How does an antibody grip a mostly helical surface where hydrophobic side chains lie among charged and amide groups? It must cover the greasy parts without stranding polar groups that give up their water. The target here is an ABM domain-containing protein from Alphaproteobacteria. All structures and binding effects are computed predictions, not measurements.

Target: MARVQSIARFKIHPGKTEEFKRLSANCMALAKANDTGTIRYDIFMNDDETEALVYEEFESSEAALIHFGNMGENAAAIFNIVDMEGETWGEPTGEHRKSLEEHGVKGLKPFMRFSE

Starting antibody Fv: VH: EVQLVESGGGLVQPGGSLRLSCAASGYTSPIYNINWVRQAPGKGLEWVGDINFLSGNINYNQNFKDRFTISRDKSKNTAYLQMNSLRAEDTAVYYCARSSLDIFKGKLDYYWGQGTLVTVSS VL: DIQMTQSPSSLSASVGDRVTITCRASESLSSDGVTILNWFQQKPGKAPKLLIYSADKLKSGVPSRFSGSGSGTDFTLTISSLQPEDFATYYCHQGSNSFQAFGQGTKVEIK

Numbering is sequential along each chain. Antibody residues are marked heavy or light, and all others belong to the target. Each mutant is built on and compared with the working design, the best so far.

What does light D32N/I36L do? Light D32 forms a salt bridge with R22 and a hydrogen bond with N26, while light I36 grazes E73.

Result: Predicted binding is about the same, and the working design stays. Light N32 lies against E19 and light L36 against E73. These contacts may offset the lost bonds, or the salt bridge may be worth little.

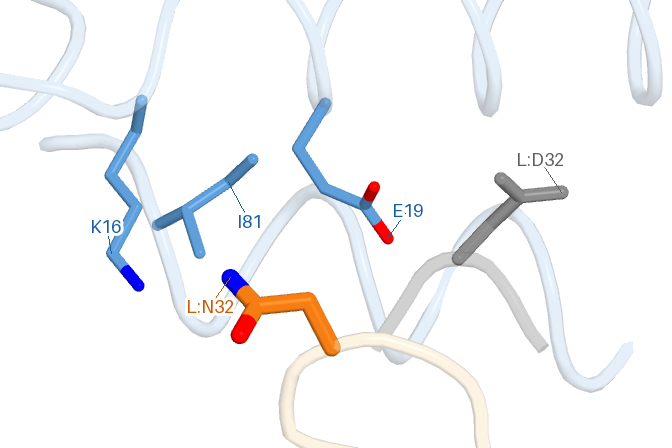
Light D32N near K16, E19 and I81, with the old side chain in gray (overlaid on the new pose), the new in orange and target residues in blue. Throughout, dashed lines are the polar contacts of just the one model drawn; the discussion ignores those that don't recur across predictions.

What about heavy L101M/D102E/F104Y? Heavy L101 rests on G72 and E73, heavy D102 brushes H103, and heavy F104 sits against F79, M84 and H103.

Result: Expected affinity hardly moves, so the mutant is set aside. The pose shifts, but heavy M101 and Y104 keep their predecessors' partners, probably because they remain bulky and largely nonpolar. Heavy E102 has no lasting contact.

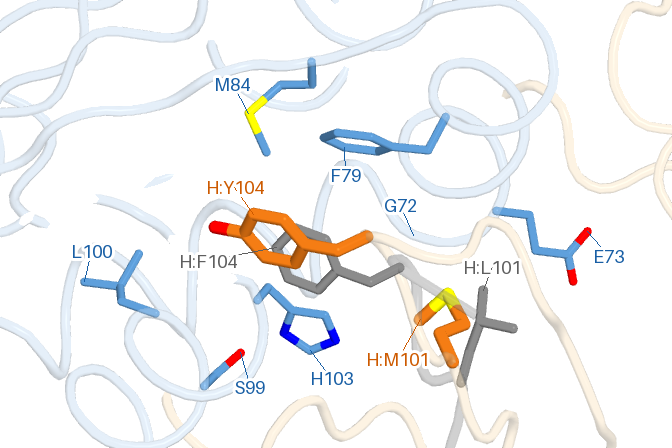
Heavy F104Y and L101M with G72, E73, F79, M84 and H103.

How does heavy Y27K/F104D fare? Heavy Y27 touches and hydrogen-bonds to E95, and heavy F104 covers F79, M84 and H103.

Result: The pair is predicted to weaken binding and is dropped. No reliable pose emerges. A carboxylate plausibly suits the hydrophobic F79 and M84 poorly, though either substitution could contribute.

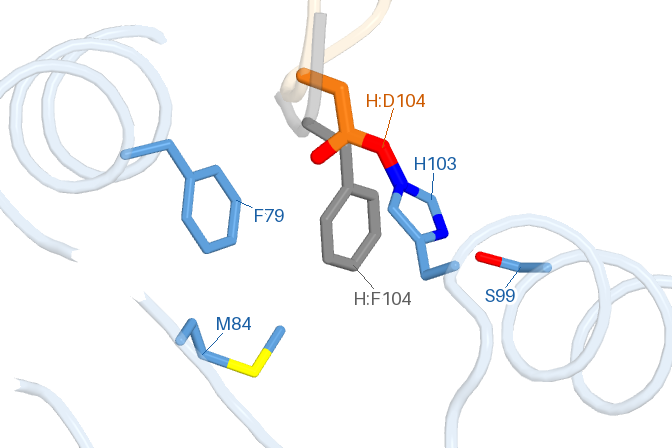
Heavy F104D with F79, M84, S99 and H103.

What if the pair is heavy Y27K/I31W? Heavy Y27 engages E95, and heavy I31 contacts L65 and F68.

Result: The modelled interface is no better or worse, and the working design stands. Heavy K27 makes no steady contact, and heavy W31 holds only L65. Since the lysine is tolerated here, heavy F104D becomes the likelier cause of the previous loss.

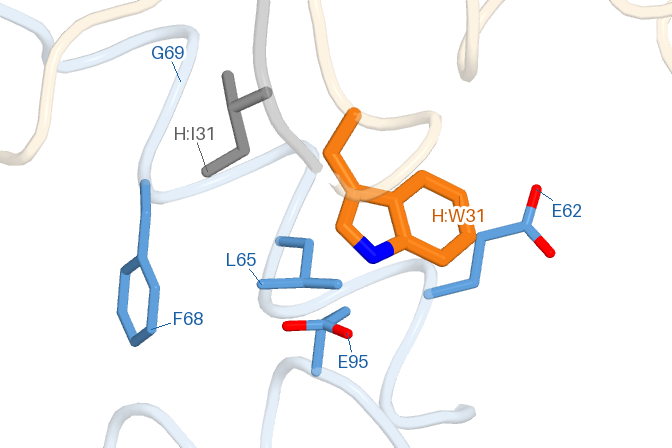
Heavy I31W with E62, L65, F68 and E95.

What follows from heavy I31W/F104T with light D32Y? The original residues meet L65 and F68, the F79 patch, and R22 and N26, respectively.

Result: The mutant is expected to reduce affinity sharply and is discarded. It cannot be docked with confidence. Threonine may be too small to replace the ring of heavy F104, but the light substitution could also matter.

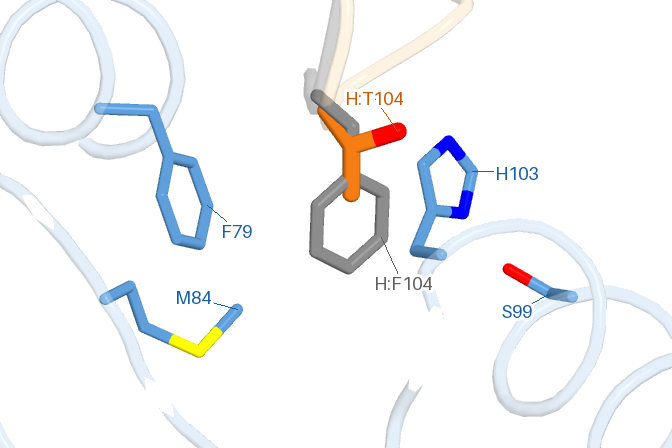
Heavy F104T, overlaid on the earlier pose, with F79, M84 and H103.

And heavy I31F/F104N with light I36D? Heavy I31 lies on L65 and F68, heavy F104 on the F79 patch, and light I36 just reaches E73.

Result: The modelled interface deteriorates severely, and nothing is kept. Again the pose is uncertain. Losing the ring at heavy 104 is a recurring suspect, and light D36 might also repel E73.

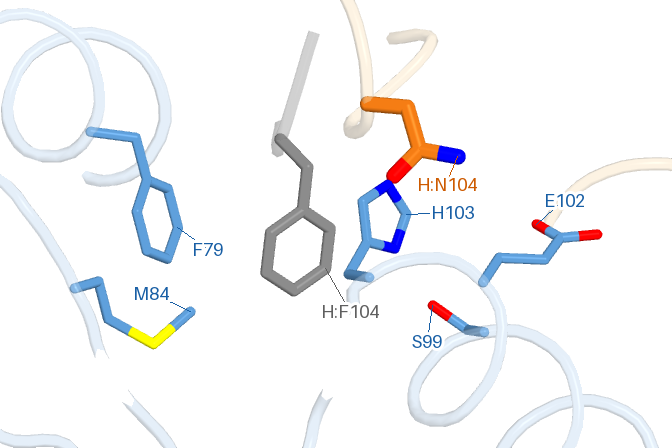
Heavy F104N, overlaid on the earlier pose, with F79, M84 and H103.

What does light G95S do alone? This CDR-L3 glycine has no stable contact with the target.

Result: It is predicted to strengthen binding, and the mutant becomes the working design. Light S95 brings a hydroxyl to the edge of E73, while light D32 loses its salt bridge to R22. Such slight contact hardly explains the gain; serine may also steady the loop.

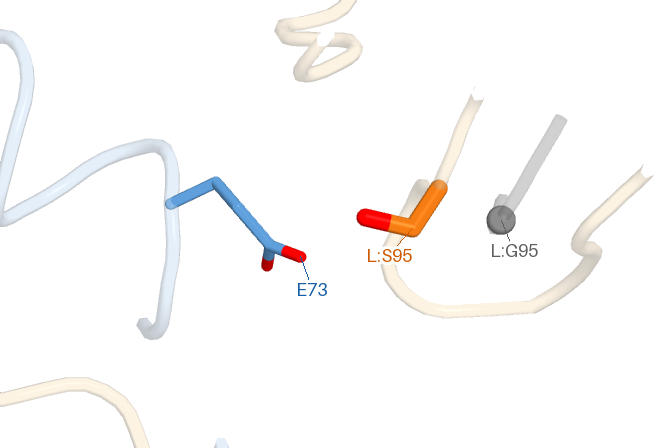
Light G95S beside E73.

How about heavy N57L with light G33S? Heavy N57 skims N34 and N70, and light G33 skims N26.

Result: The modelled interface improves, and both are carried forward. Heavy L57 settles against N34, light S33 grazes R22, and light S95 now hydrogen-bonds to E73. Closer packing and that bond may both help, but the substitutions cannot be credited separately.

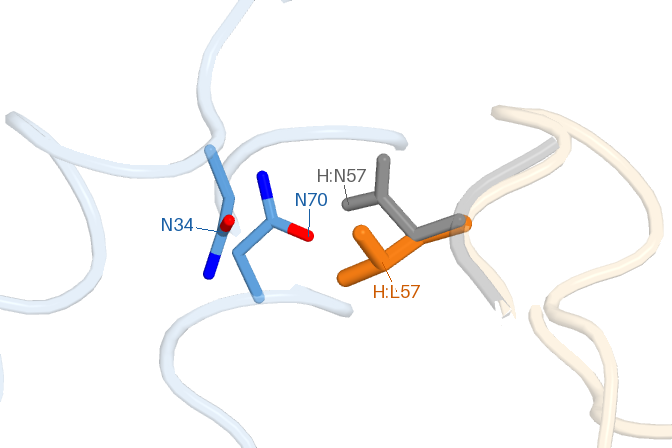
Heavy N57L with N34 and N70.

What happens with heavy L101E and light S33E/I36Y? Heavy L101 contacts G72 and E73, light S33 brushes R22, and light I36 leans on E73.

Result: This is predicted to diminish binding greatly, so the working design stays. No dependable pose is found. A glutamate facing E73 could be repelled, and a tyrosine could crowd the same spot.

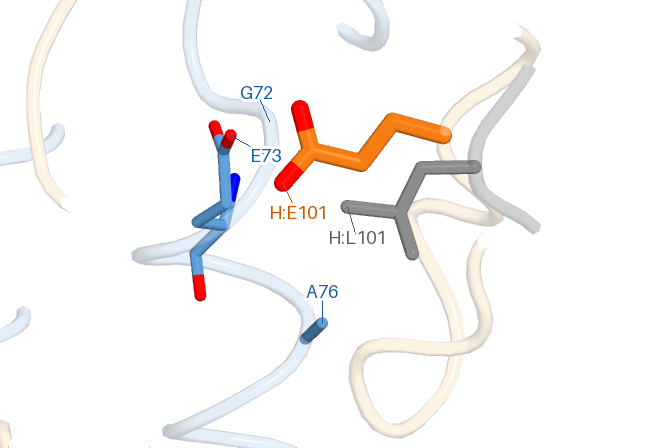
Heavy L101E, overlaid on the earlier pose, with G72, E73 and A76.

Does light S33T make a difference? The serine only just reaches R22.

Result: Predicted affinity is essentially level, and serine stays. The threonine has no persistent contact, suggesting that this position is peripheral.

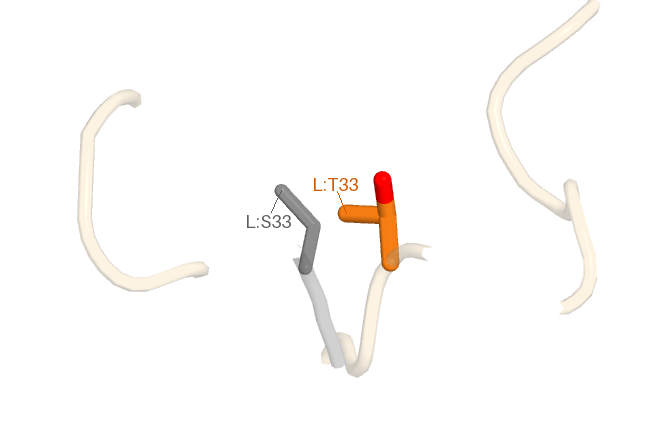
Light S33T, with no target residue close enough to draw.

What of light D32N/L37Y/K59Q? Light D32 now only grazes N26, and the other two make no steady contact.

Result: The trio is expected to enhance affinity and joins the working design. Light N32 lies against R22 and forms backbone hydrogen bonds with R22 and N26, while light Y37 and Q59 stay off the target. The amide may fit better now that the salt bridge is gone, though indirect effects of the other two remain possible.

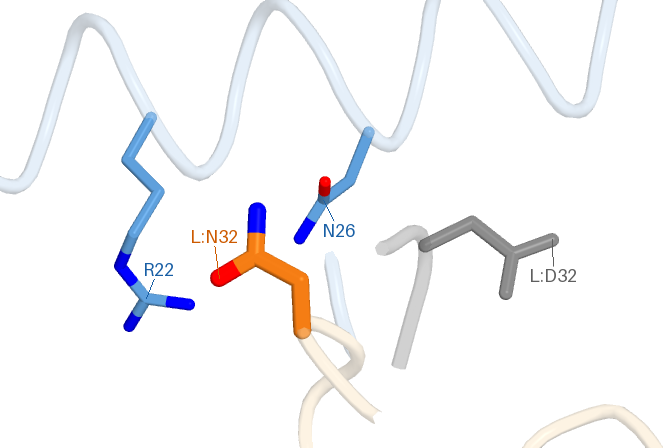
Light D32N with R22 and N26, the old binder overlaid on the new pose.

Where does heavy P30Y/I103N with light S96G lead? Heavy P30 touches L65 and E95, heavy I103 nestles among F68, G72, A75, A76 and F79, and light S96 brushes E73.

Result: Predicted binding holds steady, and the mutant is not adopted. Heavy N103 only skims that hydrophobic patch, and light N32 loses its backbone bonds. In apparent compensation, heavy Y30 adds S99, heavy F104 gains L100 and V105, and the light G96 backbone bonds to N26 and N74.

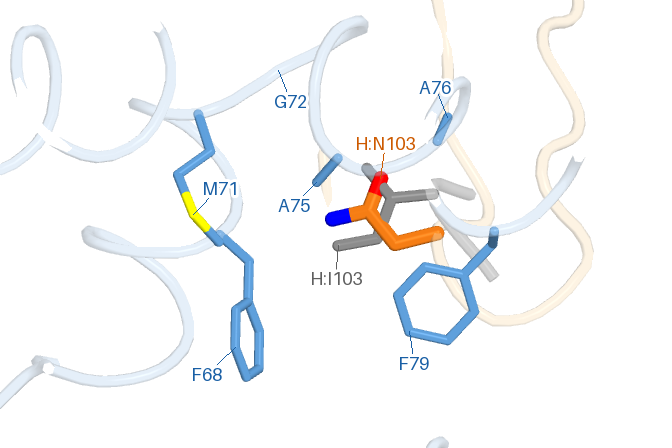
Heavy I103N with F68, G72, A75, A76 and F79.

What does heavy Y27E/K105R bring? Heavy Y27 rests on E95, while heavy K105 touches H103 and forms a salt bridge with E102.

Result: Expected affinity is much as before, and neither is kept. Heavy E27 loses contact, and heavy R105 hydrogen-bonds to H103 and the E102 backbone, perhaps an even trade for the salt bridge.

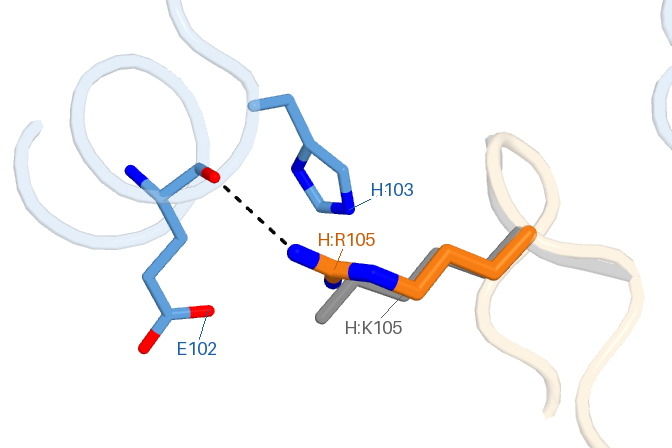
Heavy K105R with E102 and H103.

How does heavy I31N/D102L with light S95A compare? Heavy I31 contacts L65 and F68, heavy D102 hydrogen-bonds to H103, and light S95 to E73.

Result: The modelled interface deteriorates, so the working design is retained. Heavy N31 gains a bond to E95 but leaves F68, and heavy P30 loses its contacts. Heavy L102 and light A95 cannot make the old side-chain hydrogen bonds, which probably adds to the cost.

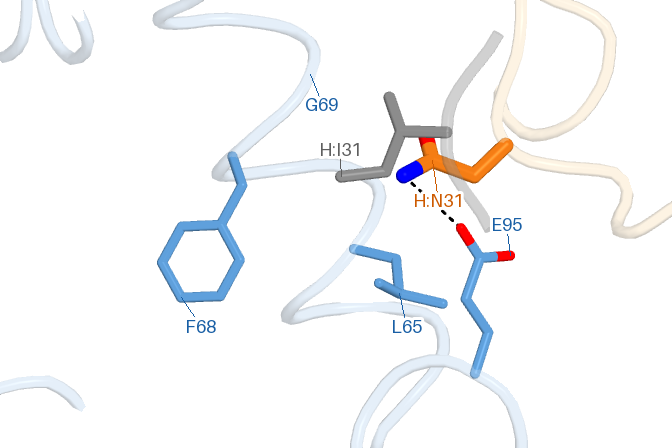
Heavy I31N with L65, F68 and E95.

What about heavy S55W with light N32D? Heavy S55 sits against I66, and light N32 has backbone bonds with R22 and N26.

Result: The pair is predicted to weaken binding markedly and is dropped. Heavy W55 reaches I66, G69 and N70, yet heavy P30 and L54 lose L65, and heavy I31 loses F68. The large ring may displace its neighbours. Light D32 also lets go of R22, so the cause may be shared.

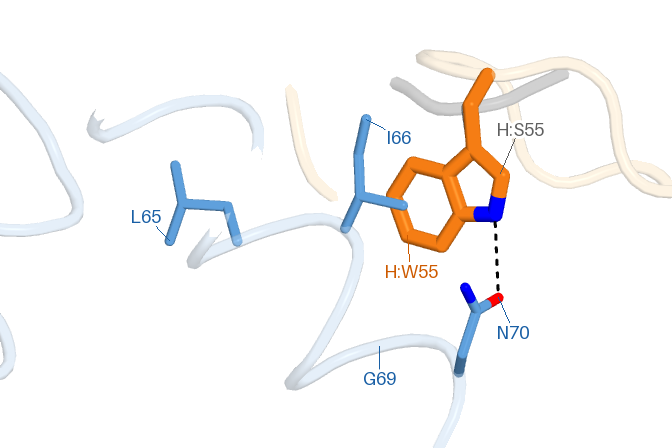
Heavy S55W with L65, I66, G69 and N70.

What comes of heavy F53M/K105T with light S33I? Only heavy K105 has steady contacts, pairing with E102 and touching H103.

Result: The mutant is predicted to boost binding and becomes the working design. Heavy T105 merely brushes H103, the other two remain out of contact, and light N32 gains a hydrogen bond to N26. With a salt bridge lost, the contacts do not readily explain the gain.

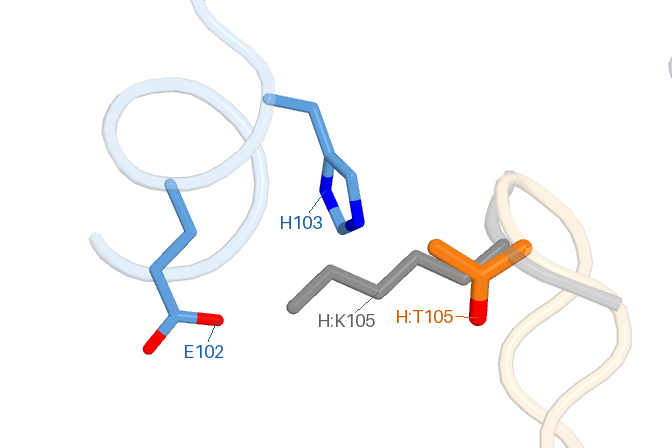
Heavy K105T with E102 and H103.

This last mutant is the best overall, with a confidently modelled interface and far stronger predicted binding than the start. It carries heavy F53M/N57L/K105T and light D32N/G33I/L37Y/K59Q/G95S.

Final design: VH: EVQLVESGGGLVQPGGSLRLSCAASGYTSPIYNINWVRQAPGKGLEWVGDINMLSGLINYNQNFKDRFTISRDKSKNTAYLQMNSLRAEDTAVYYCARSSLDIFTGKLDYYWGQGTLVTVSS VL: DIQMTQSPSSLSASVGDRVTITCRASESLSSNIVTIYNWFQQKPGKAPKLLIYSADKLQSGVPSRFSGSGSGTDFTLTISSLQPEDFATYYCHQSSNSFQAFGQGTKVEIK

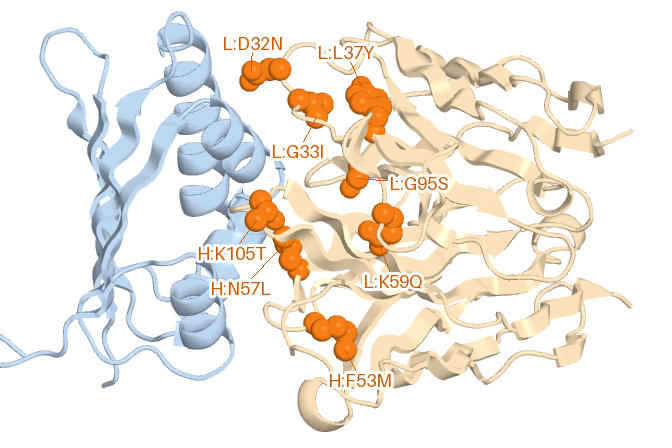
The final complex, with the target pale blue, the antibody pale orange and side chains that differ from the start as orange spheres.

So what does this target want? The predictions favor hydrophobic cover along its helices: an aromatic ring at heavy 104 against F79, M84 and H103, and nonpolar side chains at heavy 101 and 103 around G72 and F68. Heavy I31 and L54 cover L65, with a small heavy S55 beside I66 and heavy L57 against N34.

Around that packing, they favor well-placed hydrogen bonds: light S95 to E73, light N32 to R22 and N26, and heavy D102 to H103. Only the serine's benefit is shown by a single substitution. The salt bridges to R22 and E102 appear dispensable, while that from heavy K74 to E62 persists untested. The changes to avoid, all inferred from combined substitutions, are small polar or charged residues at heavy 104, acids facing E73, and a bulky ring at heavy 55.